# Antibody swaps against BolA-like protein 3

Target, molluscan BolA-like protein 3: MTEGEQKIFQVLKKKFPKHTEIQVADISGGCGAMFEVSIEAEEFRGLKTVKQHMLVNQALKEEIAQMHGMRINTKVPS

Starting antibody Fv, with heavy (HC) and light (LC) chains each numbered sequentially: VH: EVQLVESGGGLVQPGGSLRLSCAASGFTDDYYYMNWVRQAPGKGLEWVGFIMNKARGYTTEYSTSVKGRFTISRDNSKNTLYLQMNSLRAEDTAVYYCARFDMVLMGAFWGQGTLVTVSS VL: DIQMTQSPSSLSASVGDRVTITCRASSSVFLLHWYQQKPGKAPKLLIYDASVLLSGVPSRFSGSGSGTDYTLTISSLQPEDFATYYCQQFKDFHSTFGQGTKLEIK

The predicted pose of the binder on its target:
Amino acid sequence: MTEGEQKIFQVLKKKFPKHTEIQVADISGGCGAMFEVSIEAEEFRGLKTVKQHMLVNQALKEEIAQMHGMRINTKVPS
Amino acid sequence: EVQLVESGGGLVQPGGSLRLSCAASGFTDDYYYMNWVRQAPGKGLEWVGFIMNKARGYTTEYSTSVKGRFTISRDNSKNTLYLQMNSLRAEDTAVYYCARFDMVLMGAFWGQGTLVTVSS
Amino acid sequence: DIQMTQSPSSLSASVGDRVTITCRASSSVFLLHWYQQKPGKAPKLLIYDASVLLSGVPSRFSGSGSGTDYTLTISSLQPEDFATYYCQQFKDFHSTFGQGTKLEIK
Repeated sequence: MTEGEQKIFQVLKKKFPKHTEIQVADISGGCGAMFEVSIEAEEFRGLKTVKQHMLVNQALKEEIAQMHGMRINTKVPS
Repeated sequence: EVQLVESGGGLVQPGGSLRLSCAASGFTDDYYYMNWVRQAPGKGLEWVGFIMNKARGYTTEYSTSVKGRFTISRDNSKNTLYLQMNSLRAEDTAVYYCARFDMVLMGAFWGQGTLVTVSS
Repeated sequence: DIQMTQSPSSLSASVGDRVTITCRASSSVFLLHWYQQKPGKAPKLLIYDASVLLSGVPSRFSGSGSGTDYTLTISSLQPEDFATYYCQQFKDFHSTFGQGTKLEIK
């Protein structure tokens, strides 16, 4: 993982202790400009998708300031 | 509340110059990318360009239709975005919006627009 | 620049109709958003990342698609839905809009 990917992964791991899966990929060729984040976590249960994405955005607010964009995929554990 | 207010539009002759301003409030302006979008009368939306945030060094990008003629800048002490338009052409006639596009998220915020008319 | 083509360019429909608007990209895009614009107003974001409705957007709006082909659907038109609709893409530090679809009352 790149340094940017690892930083984002560690922040999500701390902010979502009930996660079951976290994947972070730099999709800008390693430039740290664009990331895709996939996270499965119990914290999302009962929330609409936009609310789930709001939680991820708040968790990563400082990291998002240093990137051009981010795609968020959220899932509730089965 | 996020507010964006454009000003500086008006009538200008072909080949002339004009500077638009966008006053921003309700957010920290050195955190977000800021965009200009235009709409010719009766036509669709056209992205003009953006300026990145402090973390990205305030780098700019432009559509091919305006690159080399338009310059985007920002003054964060005044919470203000600028569009310097040079070598204006009739096809630049449009309402110009400033906009904040949240890349992941919860909103796109637009000003009310300011009209630029390029005519003899 | 990636070219975004909307279909149809305009259509007439009645209150209660189901309407489908498509947006096709000349190559794969990263993010795709849908906007509604009423005369004299700035555009309003309805759907981000192809399919996610913003808070406050009625559930009769839905979006789908990936890669190059994207669809906005209104399941039962209401009087307030008569407007022009735009898709917007982001990729490689650039953005482009579709040419718009004007939805008129029949």

All structures and binding effects here are computed predictions, with no experimental measurement behind them.

## Round 1: HC Tyr33Leu / LC Phe30Asp

Q: What happens when two CDR1 aromatics become leucine and aspartate?

A: The predicted effect is strongly negative, and no reliable complex emerges. HC Tyr33 hydrogen-bonds to the target's Met67 backbone and packs against His68, while LC Phe30 lies against target Ile27, Met34, Met70 and Arg71. Leucine lacks the hydroxyl, and aspartate brings charge to a largely greasy patch; either could be responsible.

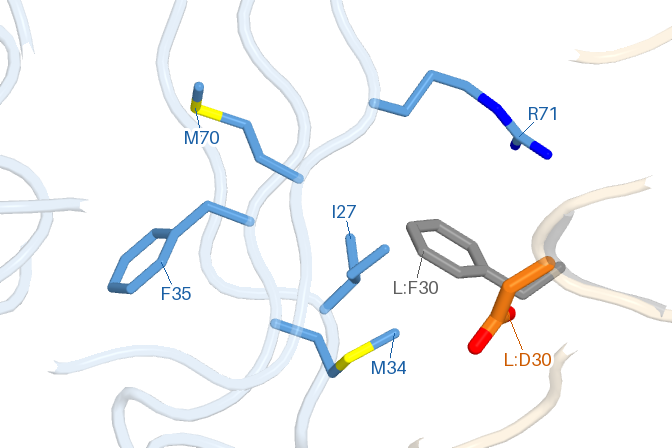
LC Phe30Asp near target Ile27, Met34, Met70 and Arg71, with the old side chain gray, the new one orange and the target's residues blue. Throughout, dashed lines are the polar contacts of just the one model drawn; a bond that most other predictions lack is treated as absent in the text.

## Round 2: HC Leu105Asn / LC Leu54Val / LC Ser55Asp

Q: How does a more polar CDR-H3 and CDR-L2 fare?

A: It outperforms the start in silico and becomes the best design so far. LC Asp55 forms a salt bridge with target Lys51, which serine only grazed. HC Asn105 trades leucine's packing on target Asn57 for faint contacts, and LC 54 stays off the interface. The charge pair is a plausible contributor, though untested alone.

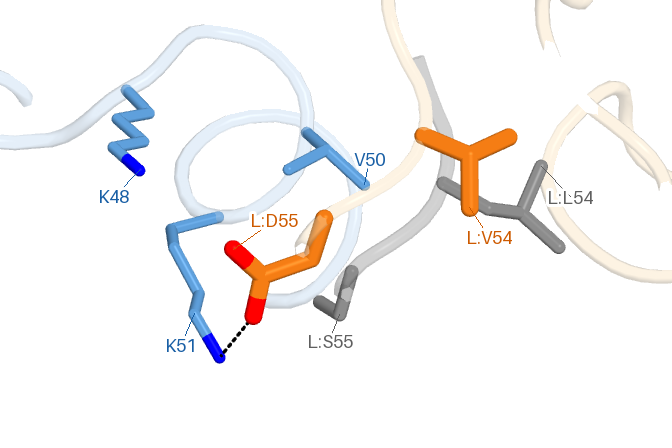
LC Ser55Asp and Leu54Val with target Lys48, Val50 and Lys51.

## Round 3: HC Ala55Pro / LC Tyr48Arg / LC Leu53Ile

Q: What do proline, arginine and isoleucine do here?

A: They bring a large predicted loss, with no dependable pose. HC Ala55 rests on target Ala65 and Gln66; LC framework Tyr48 packs on target Val50 and His53, and LC Leu53 merely brushes Val50. Proline may strain CDR-H2, or arginine may be repelled by nearby target lysines.

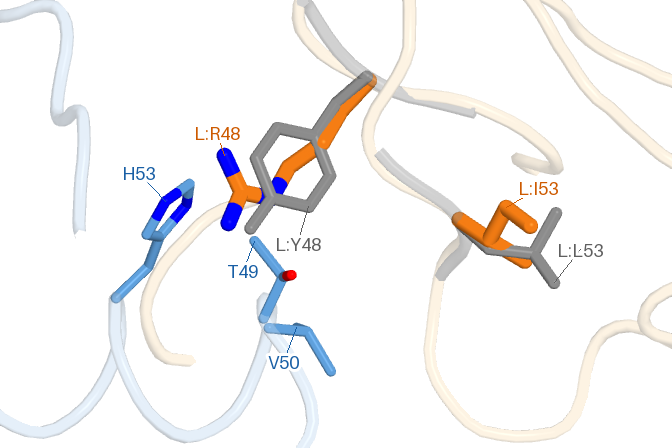
LC Tyr48Arg and Leu53Ile beside target Thr49, Val50 and His53.

## Round 4: HC Asn105Tyr / LC Val52Thr / LC Asp55Glu

Q: How does a ring in CDR-H3 combine with two conservative CDR-L2 swaps?

A: The variant is predicted to bind far worse. LC 52 still packs on target Thr49, and LC 55 still pairs with target Lys51. HC Tyr105 skims target His53 but loses asparagine's light touch on Met70 and Ile72. Its bulk is a suspect, although such small contact changes hardly explain the drop.

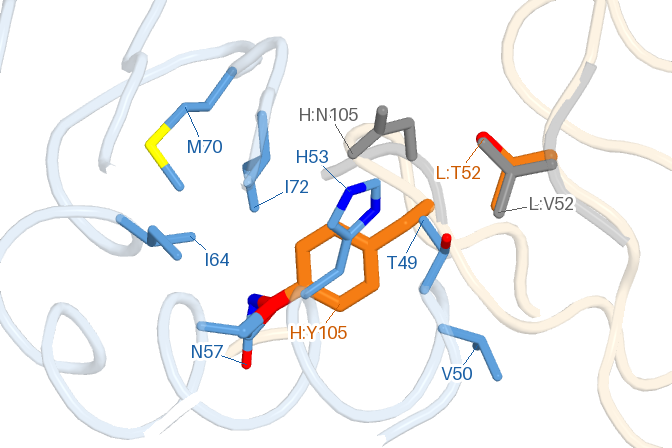
LC Val52Thr and HC Asn105Tyr with target Thr49, His53, Met70 and Ile72.

## Round 5: HC Asn53Tyr / LC Tyr48Leu / LC Phe93Met

Q: What if CDR-H2 gains a ring while the LC gives up two?

A: The result is a predicted gain, and all three swaps carry forward. HC Tyr53 keeps the hydrogen bond to the target's Ala65 backbone and adds packing there. LC Leu48 gives up tyrosine's hold on target His53, which now bonds to the HC Asn105 backbone, and LC Met93 stays against target His68. HC Arg56 gains bonds to the target backbone as HC Tyr31 and Tyr33 lose theirs, so credit is hard to assign.

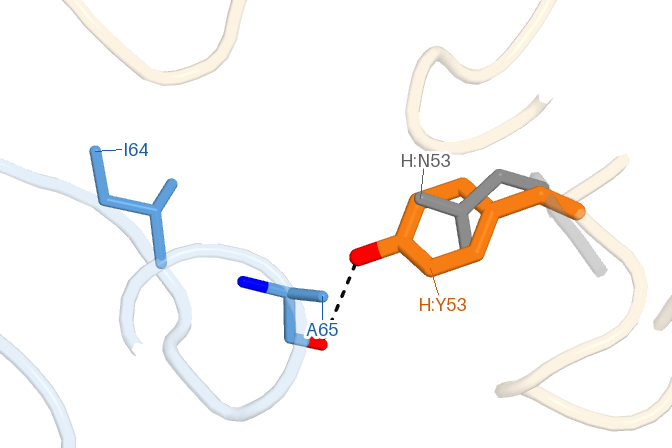
HC Asn53Tyr beside target Ile64 and Ala65.

## Round 6: HC Tyr53Phe / HC Asn105Leu / LC Phe30Tyr

Q: Does it matter where the polar groups sit?

A: This combination underperforms heavily in silico and yields no credible complex. HC Asn105 now packs along the target strand at Arg71 and Ile72, bonding to the Ile72 backbone, which a leucine side chain cannot do. HC 53 also loses a hydroxyl and LC 30 gains one, so the cause stays open.

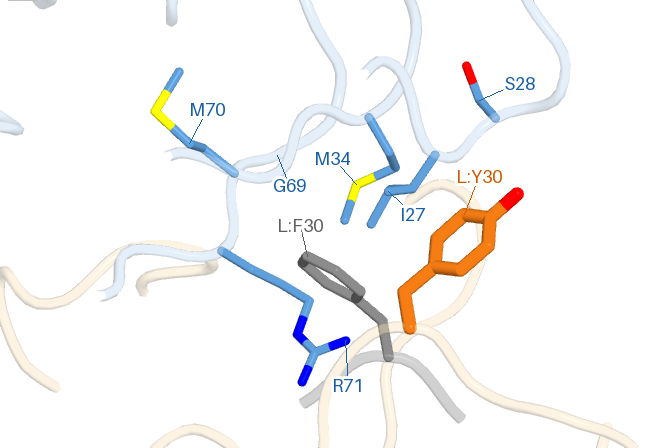
LC Phe30Tyr among target Ile27, Met34, Gly69, Met70 and Arg71.

## Round 7: HC Tyr53Leu

Q: Can leucine stand in for this CDR-H2 tyrosine?

A: The predicted effect is sharply negative. Leucine makes no lasting contact where tyrosine bonded to and packed on target Ala65, and HC Tyr31 loses its packing there too. Hydrophobicity alone seems insufficient at this helix end.

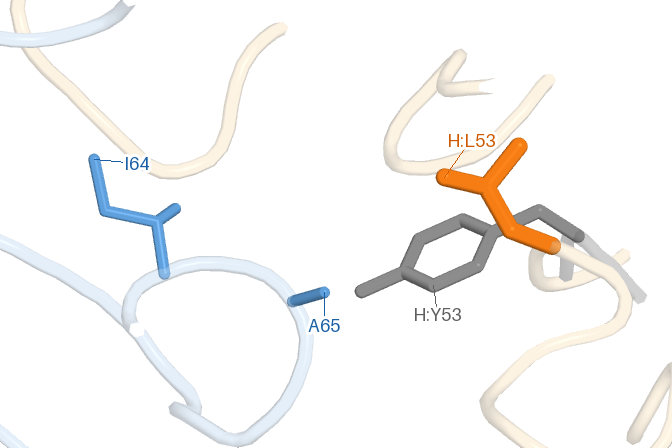
HC Tyr53Leu with target Ile64 and Ala65.

## Round 8: LC Asp92Gly

Q: What follows from removing a CDR-L3 side chain?

A: A predicted loss follows. Aspartate hydrogen-bonds to His68 in a target loop, whereas glycine scarcely reaches it. The missing bond probably matters, and glycine may also loosen the CDR.

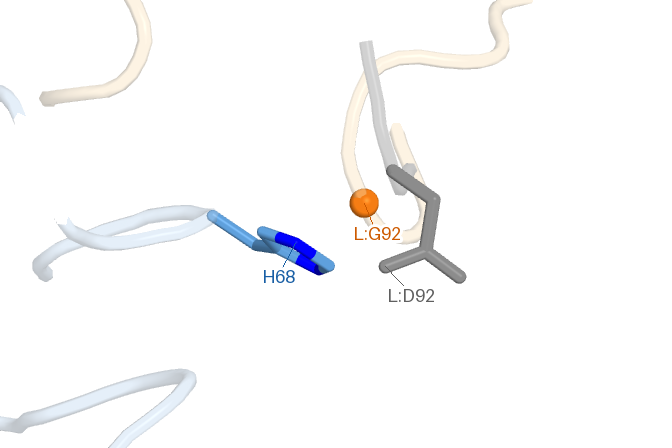
LC Asp92Gly next to target His68.

## Round 9: HC Tyr53Phe / LC Met93Phe

Q: How does phenylalanine do at both positions?

A: The pair is predicted to bind better and gives the best design so far. HC Phe53 packs on target Ala65 without the hydrogen bond, so that bond looks dispensable. LC Phe93 restores the starting ring against target His68, perhaps a better partner than flexible methionine, but the two effects are not separated.

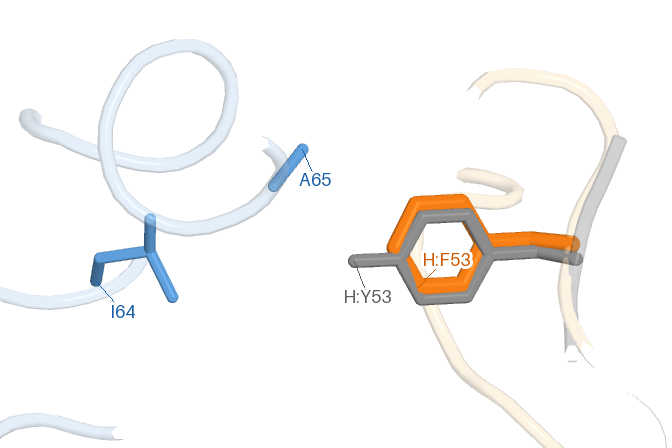
HC Tyr53Phe near target Ile64 and Ala65.

## Round 10: HC Tyr31Pro / HC Phe53Leu / LC Leu48Pro

Q: What comes of two prolines and a leucine?

A: The predicted loss is large, with no trustworthy pose. HC Tyr31 covers target Lys61, Glu62 and Ala65, and HC Phe53 joins it on Ala65; both rings disappear. LC Leu48 hardly meets the target, but proline could distort the framework there.

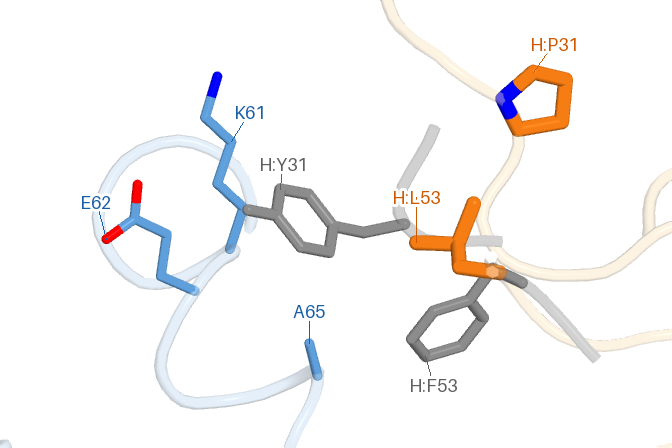
HC Tyr31Pro and Phe53Leu with target Lys61, Glu62 and Ala65.

## Round 11: HC Phe53Asn

Q: What does returning to the starting asparagine do?

A: The predicted effect is about neutral, and Phe53 stays. Asparagine exchanges packing on target Ala65 for a bond to its backbone. HC Tyr33 regains target His68, while HC Arg56 loses bonds to the target backbone. Apparently either a ring or a hydrogen bond serves here, and leucine offers neither.

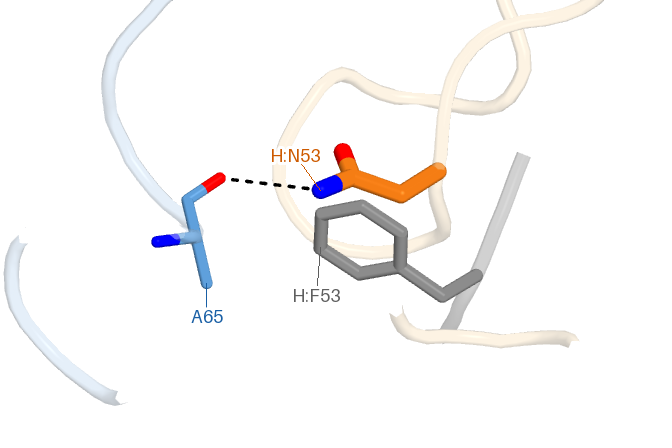
HC Phe53Asn beside target Ala65.

## Round 12: HC Asn105Arg / LC Asp49Glu

Q: What about longer, charged side chains around target Arg71?

A: They underperform badly in silico, and no convincing complex forms. LC Asp49 makes a salt bridge with target Arg71, which glutamate's extra length might misalign. Arginine at HC 105 would put bulk and like charge where asparagine fits along that strand.

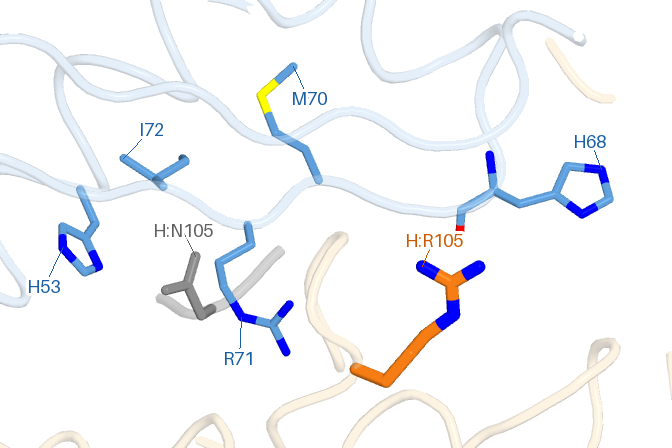
HC Asn105Arg among target His53, Met70, Arg71 and Ile72.

## Round 13: HC Val104Leu / HC Met106Ile / LC Phe30Val

Q: Are these hydrophobic residues interchangeable?

A: Together the swaps have a strongly negative predicted effect, leaving the pose uncertain. HC Val104 nestles against target Ile64, Met70 and Ile72, HC Met106 lies on a target helix, and LC Phe30 spans the Met34 patch. Leucine may crowd its site, or valine may be too small to replace the ring.

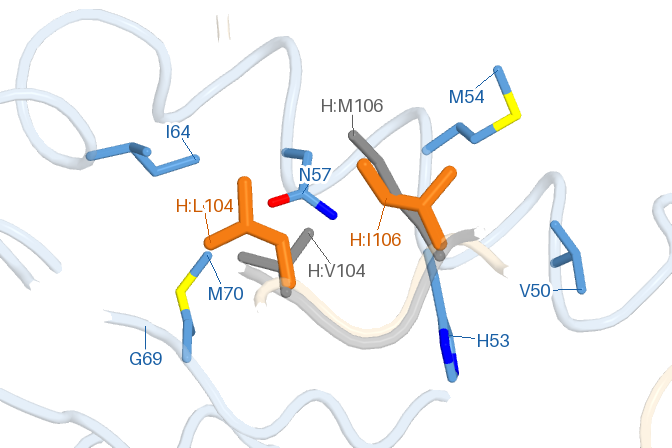
HC Val104Leu and Met106Ile with target His53, Met54, Asn57, Ile64 and Met70.

## Round 14: HC Met106Ile

Q: What does this CDR-H3 swap do alone?

A: It outperforms the best design so far in silico and is kept. Isoleucine packs on the same target His53, Met54 and Asn57, while HC Met103 picks up target Gly69 and HC Val104 leaves Asn57. The stiffer, branched side chain may settle the loop. Suspicion for round 13 therefore shifts to its other swaps.

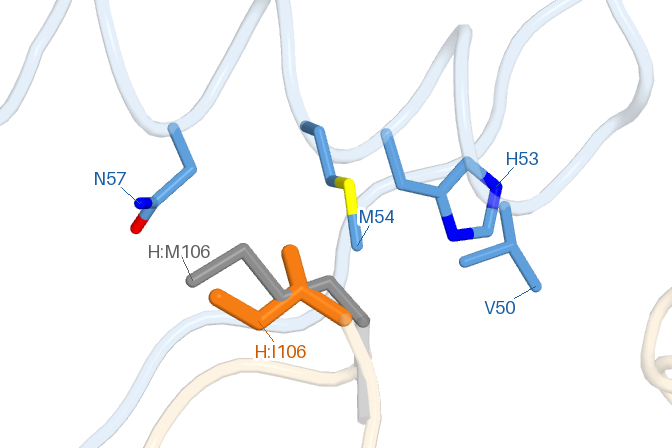
HC Met106Ile against target His53, Met54 and Asn57.

## Round 15: LC Leu48His / LC Asp92Arg

Q: How do a framework histidine and a charge reversal fare?

A: Predicted binding is far worse, with no reliable pose. Arginine removes the carboxylate that accepts a hydrogen bond from target His68, consistent with round 8. LC 48 only grazes target Val50, but histidine could still contribute to the loss.

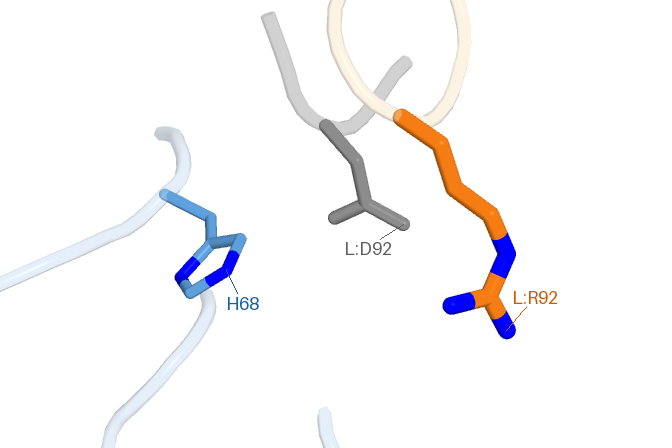
LC Asp92Arg near target His68.

## Round 16: LC Phe30Tyr

Q: What does one added hydroxyl do in CDR-L1?

A: The variant underperforms in silico. Tyrosine keeps target Met34 and the backbone bond to Arg71, but loses packing on Ile27, Gly69, Met70 and Arg71. The hydroxyl probably prevents the ring from seating fully on this patch.

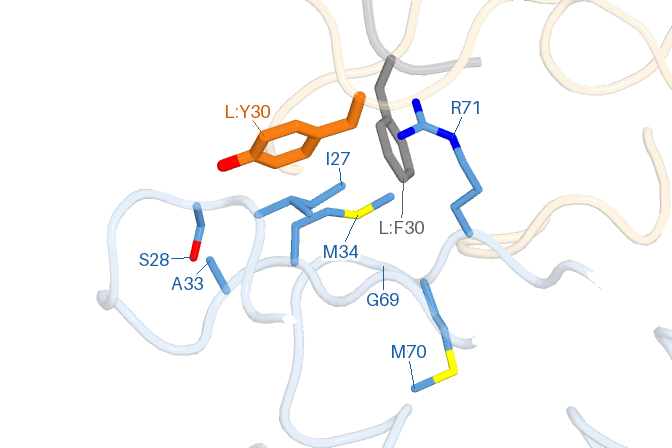
LC Phe30Tyr with target Ile27, Met34, Gly69, Met70 and Arg71.

## Round 17: HC Met103Val / LC Asp55Asn

Q: What if CDR-H3 takes a shorter side chain and CDR-L2 loses a charge?

A: There is a large predicted loss, and the antibody shifts position. HC Met103 packs on target Ile64, His68 and Gly69 and pairs backbone to backbone with Met70, while LC Asp55 by now rests against target Lys48. Neither replacement holds a steady contact, and HC Val104 comes off target Met70. Lost reach or lost charge could each explain this.

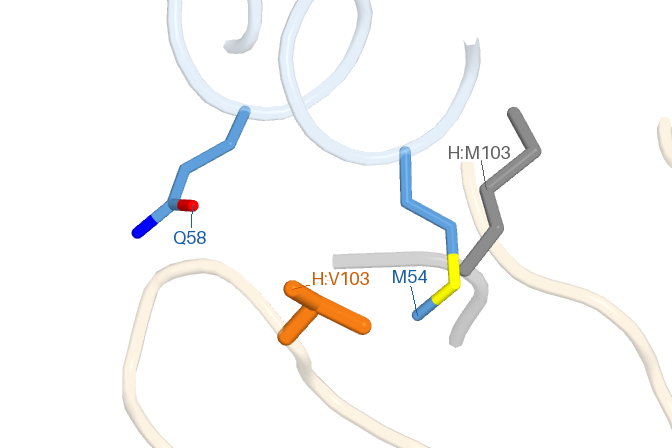
HC Met103Val with target Met54 and Gln58.

## The resulting design

The best design overall comes from round 14 and is predicted to bind far better than the start. It carries HC Asn53Phe / Leu105Asn / Met106Ile and LC Tyr48Leu / Leu54Val / Ser55Asp.

Final sequence: VH: EVQLVESGGGLVQPGGSLRLSCAASGFTDDYYYMNWVRQAPGKGLEWVGFIMFKARGYTTEYSTSVKGRFTISRDNSKNTLYLQMNSLRAEDTAVYYCARFDMVNIGAFWGQGTLVTVSS VL: DIQMTQSPSSLSASVGDRVTITCRASSSVFLLHWYQQKPGKAPKLLILDASVLVDGVPSRFSGSGSGTDYTLTISSLQPEDFATYYCQQFKDFHSTFGQGTKLEIK

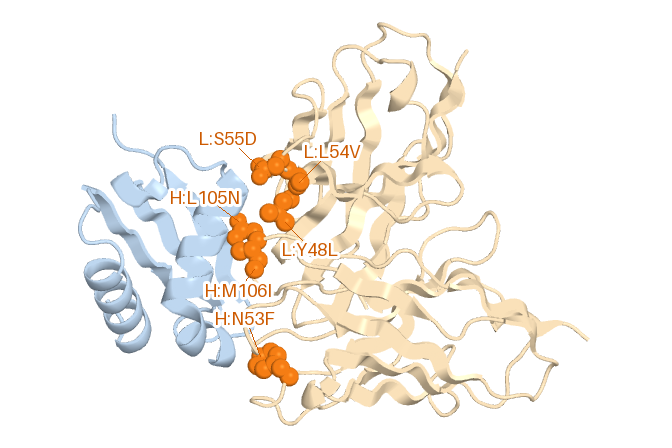
The final complex, with the target pale blue, the binder pale orange and side chains that differ from the start as orange spheres.

## What this target wants

The predictions favor a CDR-H3 fitted between the target's helices and its Gly69 to Ile72 strand: long hydrophobic Met at HC 103, compact Val at 104, small polar Asn at 105 and branched Ile at 106. Of these, only isoleucine was tested alone.

On the target's Met34 and Met70 patch, they favor Phe at LC 30. Around target Ala65, HC 53 suits a ring or asparagine, supported by HC Tyr31 and the bonds from HC Arg56 to the target backbone. Target His68 is served by LC Asp92 and Phe93, while LC Asp49 and Asp55 face target Arg71 and Lys48.

The clearest swaps to avoid are leucine at HC 53, tyrosine at LC 30 and glycine at LC 92. Prolines, added arginines and larger residues at HC 105 also accompany large predicted losses, though only in combination with other swaps.